A histidine on a short helix is the landmark of this site on Hfq, the RNA-binding protein of Pseudomonas syringae pv. tomato. Beside it, strands present a largely nonpolar surface to our binder, an antibody Fv.

Target: MSKGHSLQDPYLNTLRKEKVGVSIYLVNGIKLQGTIESFDQFVILLKNTVSQMVYKHAISTVVPVRPIRLPSATDADGADAEPGNA

Starting design: VH: QVQLVQSGAEVKKPGASVKVSCKASGYTFTSSIIHWVRQAPGQGLEWMGYISMRFNFAEYNQKFKDRVTMTRDTSTSTVYMELSSLRSEDTAVYYCARFDYKHMSLDYWGQGTLVTVSS VL: DVVMTQSPLSLPVTLGQPASISCRSSQSLVYSKGNNILHWFQQRPGQSPRRLIYKASNRASGVPDRFSGSGSGTDFTLKISRVEAEDVGVYYCSQTLQPLATFGGGTKVEIK

The two are predicted to dock like this:
Amino acid sequence: MSKGHSLQDPYLNTLRKEKVGVSIYLVNGIKLQGTIESFDQFVILLKNTVSQMVYKHAISTVVPVRPIRLPSATDADGADAEPGNA
Amino acid sequence: QVQLVQSGAEVKKPGASVKVSCKASGYTFTSSIIHWVRQAPGQGLEWMGYISMRFNFAEYNQKFKDRVTMTRDTSTSTVYMELSSLRSEDTAVYYCARFDYKHMSLDYWGQGTLVTVSS
Amino acid sequence: DVVMTQSPLSLPVTLGQPASISCRSSQSLVYSKGNNILHWFQQRPGQSPRRLIYKASNRASGVPDRFSGSGSGTDFTLKISRVEAEDVGVYYCSQTLQPLATFGGGTKVEIK
């Protein structure tokens, strides 16, 4: 997973829309688990028992519990809508 | 230019509540995060919590979570911090500060609001 | 929570001499290779804090080059190469690796 914002947007949006469980590994070794409730260019709102905000700059890896299929760049049905507007 | 302008000083009695405002200008308010930090007289900086304008979502320092509420009004570009059940140790200057995503730090601070809690 | 510990708590200095302030975090603040989410703030008497150094070693706009930051992982240092009268105040380190920000206890710099 890239720490960049633009390369992850279709990936994160698919995870959010399909409500796929994820493990988020932080750069300091902490592991968080939940589903992606919402996100923007800089942060992810992660939901499990409660919601918590996670800075994208603190993320090492996002691992879904199952494989997902990414939409093509020209088919992204929320990629250009989710950054900055969610 | 970015500005955070806070409401004026307040004097409160123990047990009361105070609501401090922080009006933002000079940037896109709805995509920002505002932190609240207080400083008791002669003391250091104590983080209280933040509110995300985009998600209308706040998280608080555990010390304050039962007494603090942070809200926003996007129509006036204003953030509020309300602290209830005031005690004398809540006497402090309360600051709002903006999180700068580019540099990952707090970049602009309000001028501070002195809240005095006394009998 | 990430605990930030500063030393010394009080730092009397002579004008024109160097000053050095230490900050230690309870957890690594590395976010990527060579990058640490540790910041320094200056608070002059009667004023709001102002950002001095961000991401361990980057001077904020308008900050004189006599200020420098260094360190990585858990150990960080702020240096003033030649202290001037306007440098009197309290200096704080802070981390924002996670949204729950924390601050060091502060170091008061005074001219002796």
């Amino acid at each position: 997973m890239s720490k960049g914002h633009s390369l992850q947007d279709p990936y994160l949006n698919t995870l959010r829309k399909e409500k796929v469980g994820v493990s988020i590994y932080l750069v300091n070794g902490i592991k968080l688990q939940g589903t992606i409730e919402s996100f923007d260019q800089f942060v992810i709102l992660l939901k499990n028992t409660v919601s918590q905000m996670v800075y994208k700059h603190a993320i090492s890896t996002v691992v879904p519990v199952r494989p997902i299929r990414l939409p093509s760049a020209t088919d992204a049905d929320g990629a250009d809508a989710e950054p900055g507007n969610a | 230019q970015v500005q955070l302008v806070q409401s004026g000083a307040e004097v409160k009695k123990p047990g009361a509540s105070v609501k401090v405002s922080c009006k933002a200008s000079g940037y896109t308010f709805t995509s920002s995060i505002i932190h609240w930090v207080r400083q008791a007289p002669g003391q250091g900086l104590e983080w209280m919590g933040y509110i995300s304008m985009r998600f209308n979502f706040a998280e608080y320092n555990q010390k304050f979570k039962d007494r603090v509420t942070m809200t926003r009004d996007t129509s006036t570009s204003t953030v509020y911090m309300e602290l209830s059940s005031l005690r004398s140790e809540d006497t402090a200057v309360y600051y709002c500060a903006r999180f700068d995503y580019k540099h990952m730090s707090l970049d602009y601070w309000g001028q501070g609001t002195l809240v005095t809690v006394s009998s | 929570d990430v605990v930030m510990t500063q030393s010394p708590l009080s730092l009397p200095v002579t004008l024109g001499q160097p000053a050095s302030i230490s900050c230690r975090s309870s957890q690594s603040l590395v976010y990527s290779k060579g990058n640490n989410i540790l910041h320094w703030f200056q608070q002059r008497p009667g004023q709001s804090p102002r950002r001095l150094i961000y991401k361990a070693s980057n001077r904020a706009s308008g900050v004189p080059d006599r200020f420098s930051g260094s360190g990585s992982g858990t150990d960080f240092t702020l240096k003033i190469s030649r202290v001037e009268a306007e440098d009197v105040g309290v200096y704080y380190c802070s981390q924002t690796l996670q949204p729950l920000a924390t601050f060091g206890g502060g170091t008061k710099v005074e001219i002796k």

Every structure and binding effect here is computed, not measured. Binder residues carry VH or VL and are numbered sequentially along each chain; the others belong to Hfq. Each variant is compared with the baseline, the best design so far.

What does VL Q98L do? Predicted binding is stronger, and this becomes the baseline. The glutamine in CDR-L3 grazes Hfq L26, N28, I30 and Y55, while leucine grazes only L26 and Y55. A nonpolar side chain may simply suit those two neighbors better.

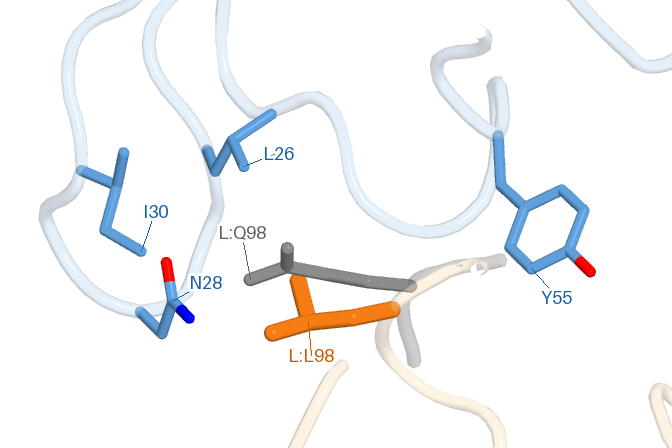
VL Q98L, with the old side chain gray, the new one orange, and Hfq L26, N28, I30 and Y55 blue. Each close-up shows one of several predicted models, with close polar atoms joined by dashes; some don't hold up in repeat predictions, and the text doesn't count them.

How about VH Y101N + VH M104P + VL Y31F + VL I37L? The variant ranks far lower and is dropped. In the baseline, VH Y101 rests on Hfq F42 and V43, VH M104 and VL I37 lie against H57, and VL Y31 brushes V27 and H57. The variant cannot be placed reliably, so no swap can be singled out.

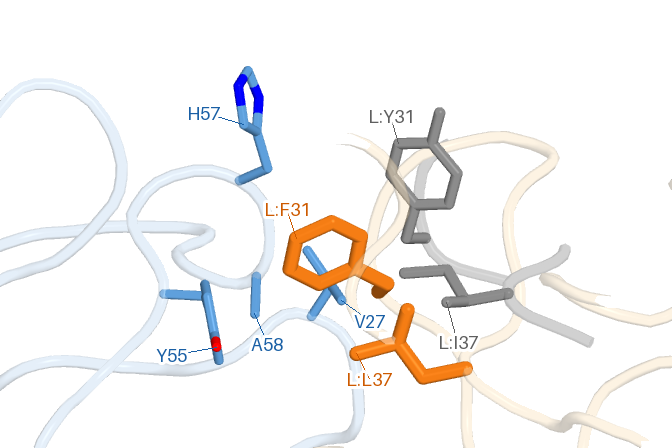
VL Y31F + VL I37L near Hfq V27, Y55, H57 and A58.

What happens with VH F55R + VH F57N + VH F99R + VH M104S? The calculation strongly disfavors it and finds no dependable pose. The two CDR-H2 phenylalanines cover Hfq S38 to D40, V43, L45 and S51 to M53, while VH F99 meets Y55 and VH M104 meets H57. Making all four polar probably sacrifices hydrophobic packing.

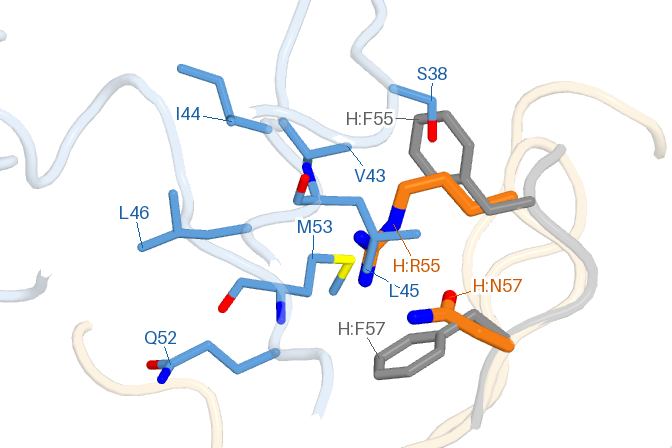
VH F55R + VH F57N, laid onto the baseline pose, near Hfq S38, V43, L45, Q52 and M53.

And VL Y31F alone? Predicted binding is much weaker, with no trustworthy pose. This CDR-L1 swap removes only a hydroxyl, and the tyrosine's faint contacts with Hfq V27 and H57 do not explain the drop. It could be enough to account for the earlier variant that contained it.

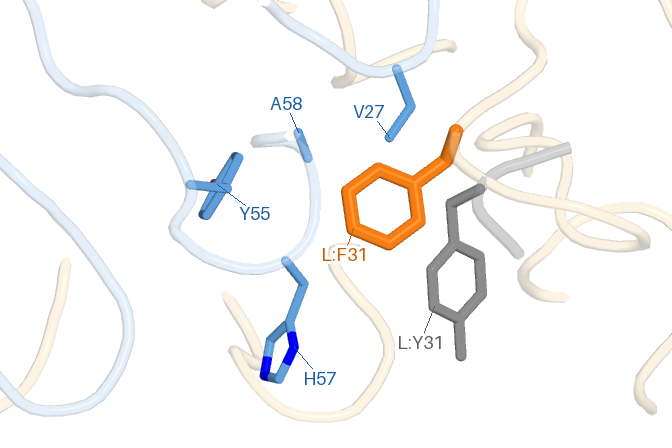
VL Y31F beside Hfq V27, Y55, H57 and A58.

How does VH K102E + VL Y31I + VL S32N + VL N36S fare? It ranks higher, and all four swaps join the baseline. VL I31 settles against Hfq H57, which the tyrosine only skimmed, although VL I37 loses its packing there. VL N32 lightly reaches V27, I59 and S60, where serine had no lasting contact. The other two positions make no steady contact before or after, so the pair near H57 is the likelier cause.

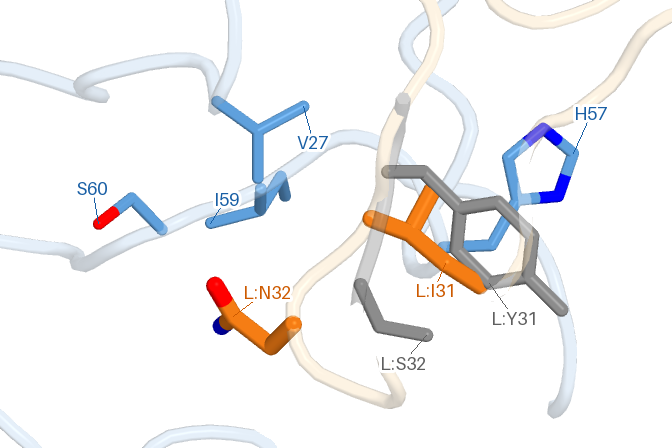
VL Y31I + VL S32N with Hfq V27, H57, I59 and S60.

What comes of VH E59L + VH Y101F + VL I31T + VL L97G? The set is predicted to be deleterious. Glycine gives up the leucine's packing on Hfq V27, N28 and A58 and its backbone hydrogen bond to H57. VH L59 cannot keep the glutamate's bond to the Hfq M53 backbone, though VH Y50 gains one. VH F101 adds V43 and VL T31 stays on H57, but the losses seem to weigh more.

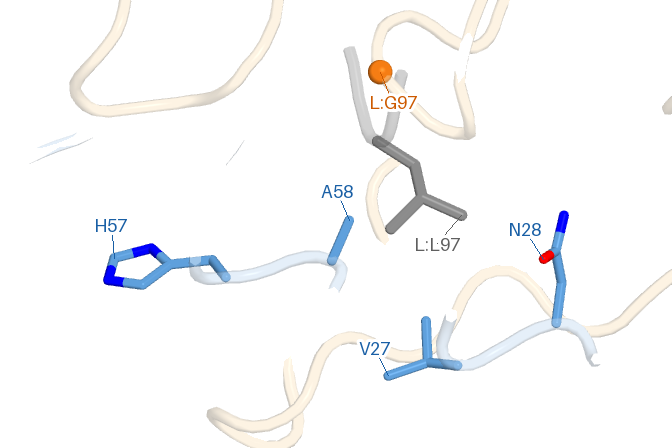
VL L97G beside Hfq V27, N28, H57 and A58.

Where does VL I31R + VL N32F + VL T96K + VL L98F land? It ranks lower. VL R31 still meets Hfq H57, VL F32 covers V27, I59 and S60, VL K96 adds a hydrogen bond to Y55, and VL F98 presses on N28 and A58. Meanwhile VH E59 loses its hold on Q52 and the M53 backbone, so extra bulk on one side may unsettle the other.

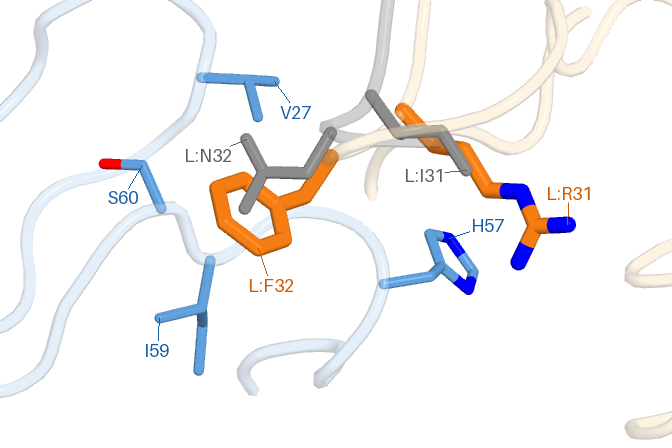
VL N32F + VL I31R with Hfq V27, H57, I59 and S60.

What about VH F57Y + VH E59K + VL I31W + VL L97H? Predicted binding is far weaker, and the pose is uncertain. The swaps add a hydroxyl by Hfq L45, reverse a charge by Q52, put a large ring by H57 and make the contact with V27 and A58 more polar. Any of these could contribute.

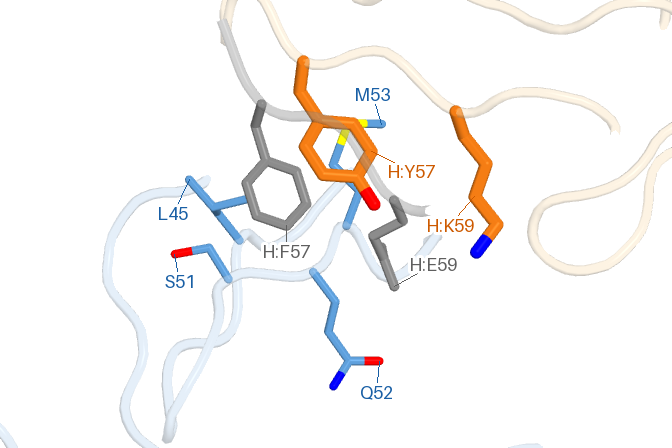
VH F57Y + VH E59K near Hfq L45, S51, Q52 and M53.

What is the effect of VH Y101N + VH M104P + VL N35G? The calculation favors it, making it the new baseline. The smaller CDR-H3 residues keep their partners, VH N101 on Hfq F42 and VH P104 on H57, and proline may stiffen the loop. VL position 35 has no steady contact either way, but nearby VL N32 gains a hydrogen bond to the K56 backbone. Both VH swaps appeared earlier in a strongly disfavored set, a reminder that a group's result need not apply to each member.

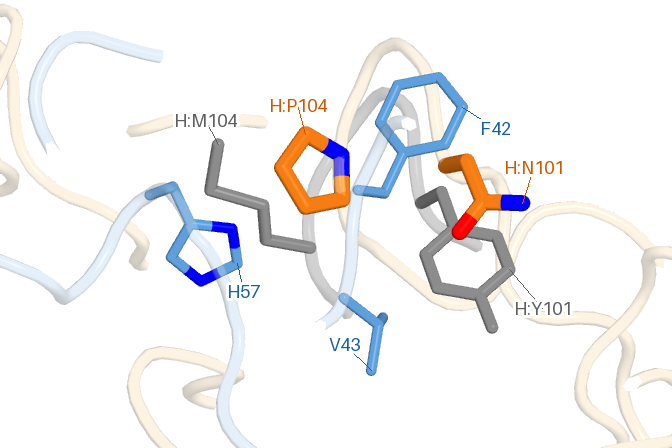
VH Y101N + VH M104P with Hfq F42, V43 and H57.

How does VH F99L + VH N101D + VL N32G + VL I37L compare? It ranks much lower. Three swaps keep their contacts, but glycine loses the packing of VL N32 on Hfq H57 and its hydrogen bonds to the backbone of K56, H57 and I59. The backbone bonds from VL T96 and VL L97 to H57 also vanish. Loss of this network is the likeliest explanation, though no variant isolates it.

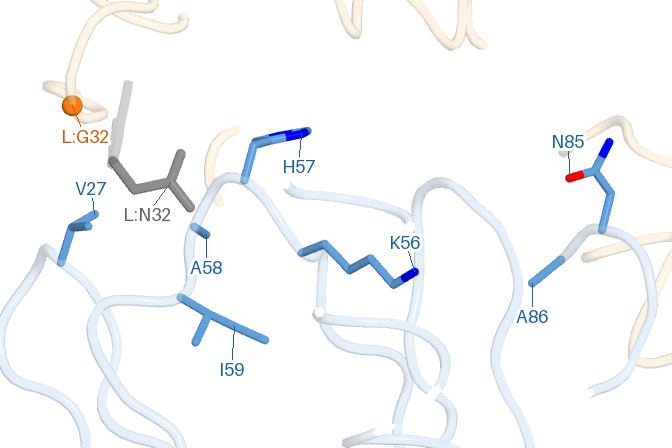
VL N32G near Hfq V27, K56, H57, A58 and I59.

What does VH M53L do? It is predicted to be neutral, and the baseline keeps methionine. Neither side chain at this CDR-H2 position makes lasting contact with Hfq.

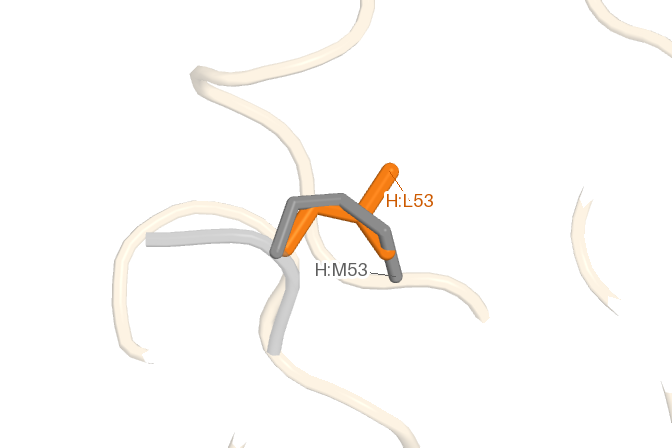
VH M53L, with no Hfq residue close enough to draw.

And VL N32F + VL T96Y + VL L97N? This is strongly disfavored, with no reliable placement. All three original residues hydrogen-bond to Hfq H57 through backbone atoms, and VL L97 also lies on N28 and A58. Phenylalanine cannot supply the asparagine's side-chain bonds, and two new rings may crowd the helix.

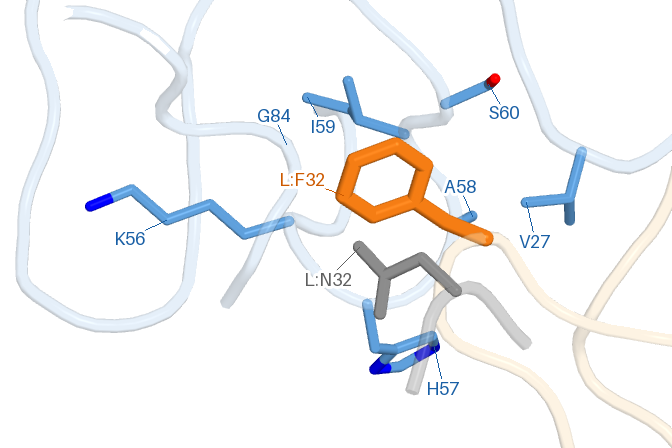
VL N32F, laid onto the baseline pose, near Hfq K56, H57, I59 and S60.

What happens with VL I31Y + VL T96H + VL P99F? Predicted binding is weaker. VL Y31 stays against Hfq H57, and VL F99 extends the proline's reach from M53 and Y55 to V43 and V54. However, VL H96 loses the bond to H57 and VH E59 loses its bond to the M53 backbone, which may outweigh the added packing.

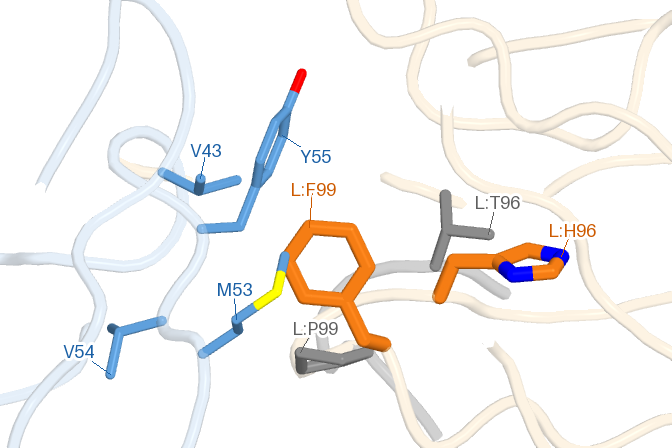
VL P99F + VL T96H with Hfq V43, M53, V54 and Y55.

How does VL P99F fare by itself? It also ranks lower. The ring makes the same broader contacts, but VH F99 comes off Hfq Y55, VH P104 comes off H57, and VH E59 again loses its hydrogen bond. Despite some new contacts elsewhere, the larger residue appears to displace useful ones.

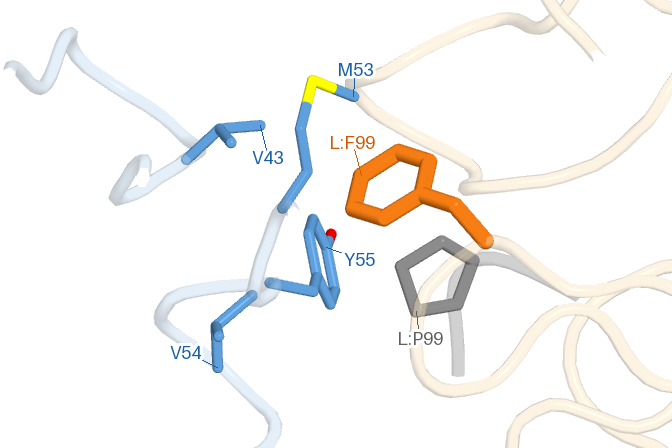
VL P99F beside Hfq V43, M53, V54 and Y55.

What about VH N101S? It ranks about the same and is not kept. Serine rests on Hfq F42 as asparagine does. VL L97 gains V27, while VH E59 and VL N32 lose hydrogen bonds, so those bonds do not each decide the ranking.

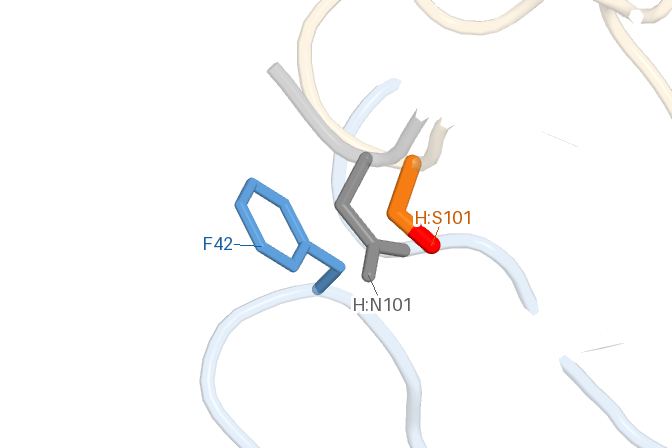
VH N101S next to Hfq F42.

Where does VH F57I + VL L98V + VL P99R land? It is predicted to be deleterious. VH I57 keeps the strand contacts and adds Hfq M53, and VL V98 sits closer on L26. But VL R99 trades packing on M53 and Y55 for a hydrogen bond to Q52, and VL L97 leaves N28 and A58. A long, charged residue may fit this nonpolar spot poorly.

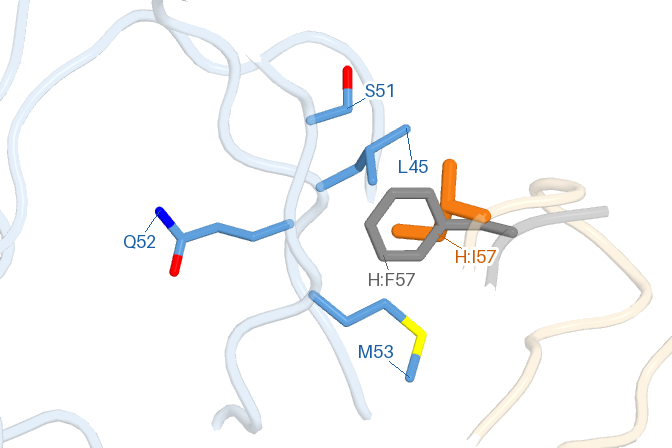
VH F57I with Hfq L45, S51, Q52 and M53.

The best design overall carries VH Y101N + VH K102E + VH M104P + VL Y31I + VL S32N + VL N35G + VL N36S + VL Q98L. It ranks far higher than the start, and its predicted interface is moderately confident.

Final design: VH: QVQLVQSGAEVKKPGASVKVSCKASGYTFTSSIIHWVRQAPGQGLEWMGYISMRFNFAEYNQKFKDRVTMTRDTSTSTVYMELSSLRSEDTAVYYCARFDNEHPSLDYWGQGTLVTVSS VL: DVVMTQSPLSLPVTLGQPASISCRSSQSLVINKGGSILHWFQQRPGQSPRRLIYKASNRASGVPDRFSGSGSGTDFTLKISRVEAEDVGVYYCSQTLLPLATFGGGTKVEIK

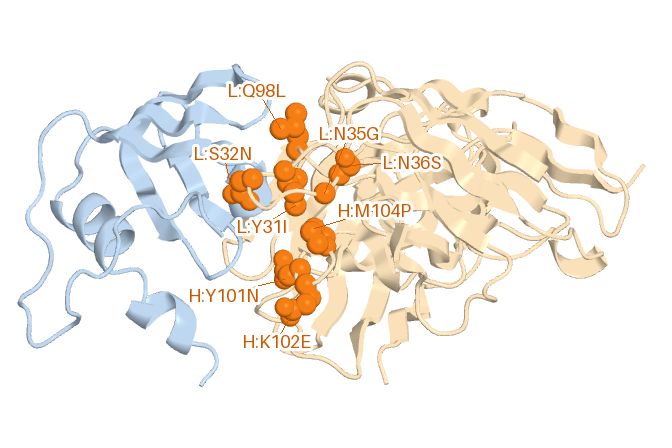
The final complex, with Hfq pale blue, the binder pale orange and the changed side chains as orange spheres.

So what does Hfq want from a binder? The predictions favor surrounding its H57 with compact nonpolar side chains, VL I31 and VH P104, and with hydrogen bonds from VL N32 and the backbones of VL T96 and VL L97. Nearby, they favor leucines at VL 97 and 98 and proline at VL 99. Over the strands, the best design keeps the aromatic VH Y50, VH F55, VH F57 and VH F99, edged by a salt bridge from VH R54 to Hfq D40 and a hydrogen bond from VH E59. VH 101 accepts a small polar residue against F42.

The calculation disfavors phenylalanine at VL 31 or VL 99, each tested alone. Combined swaps also argue against making the VH aromatic patch polar, putting glycine at VL 32 or VL 97, and crowding the helix with large side chains, even when they add contacts.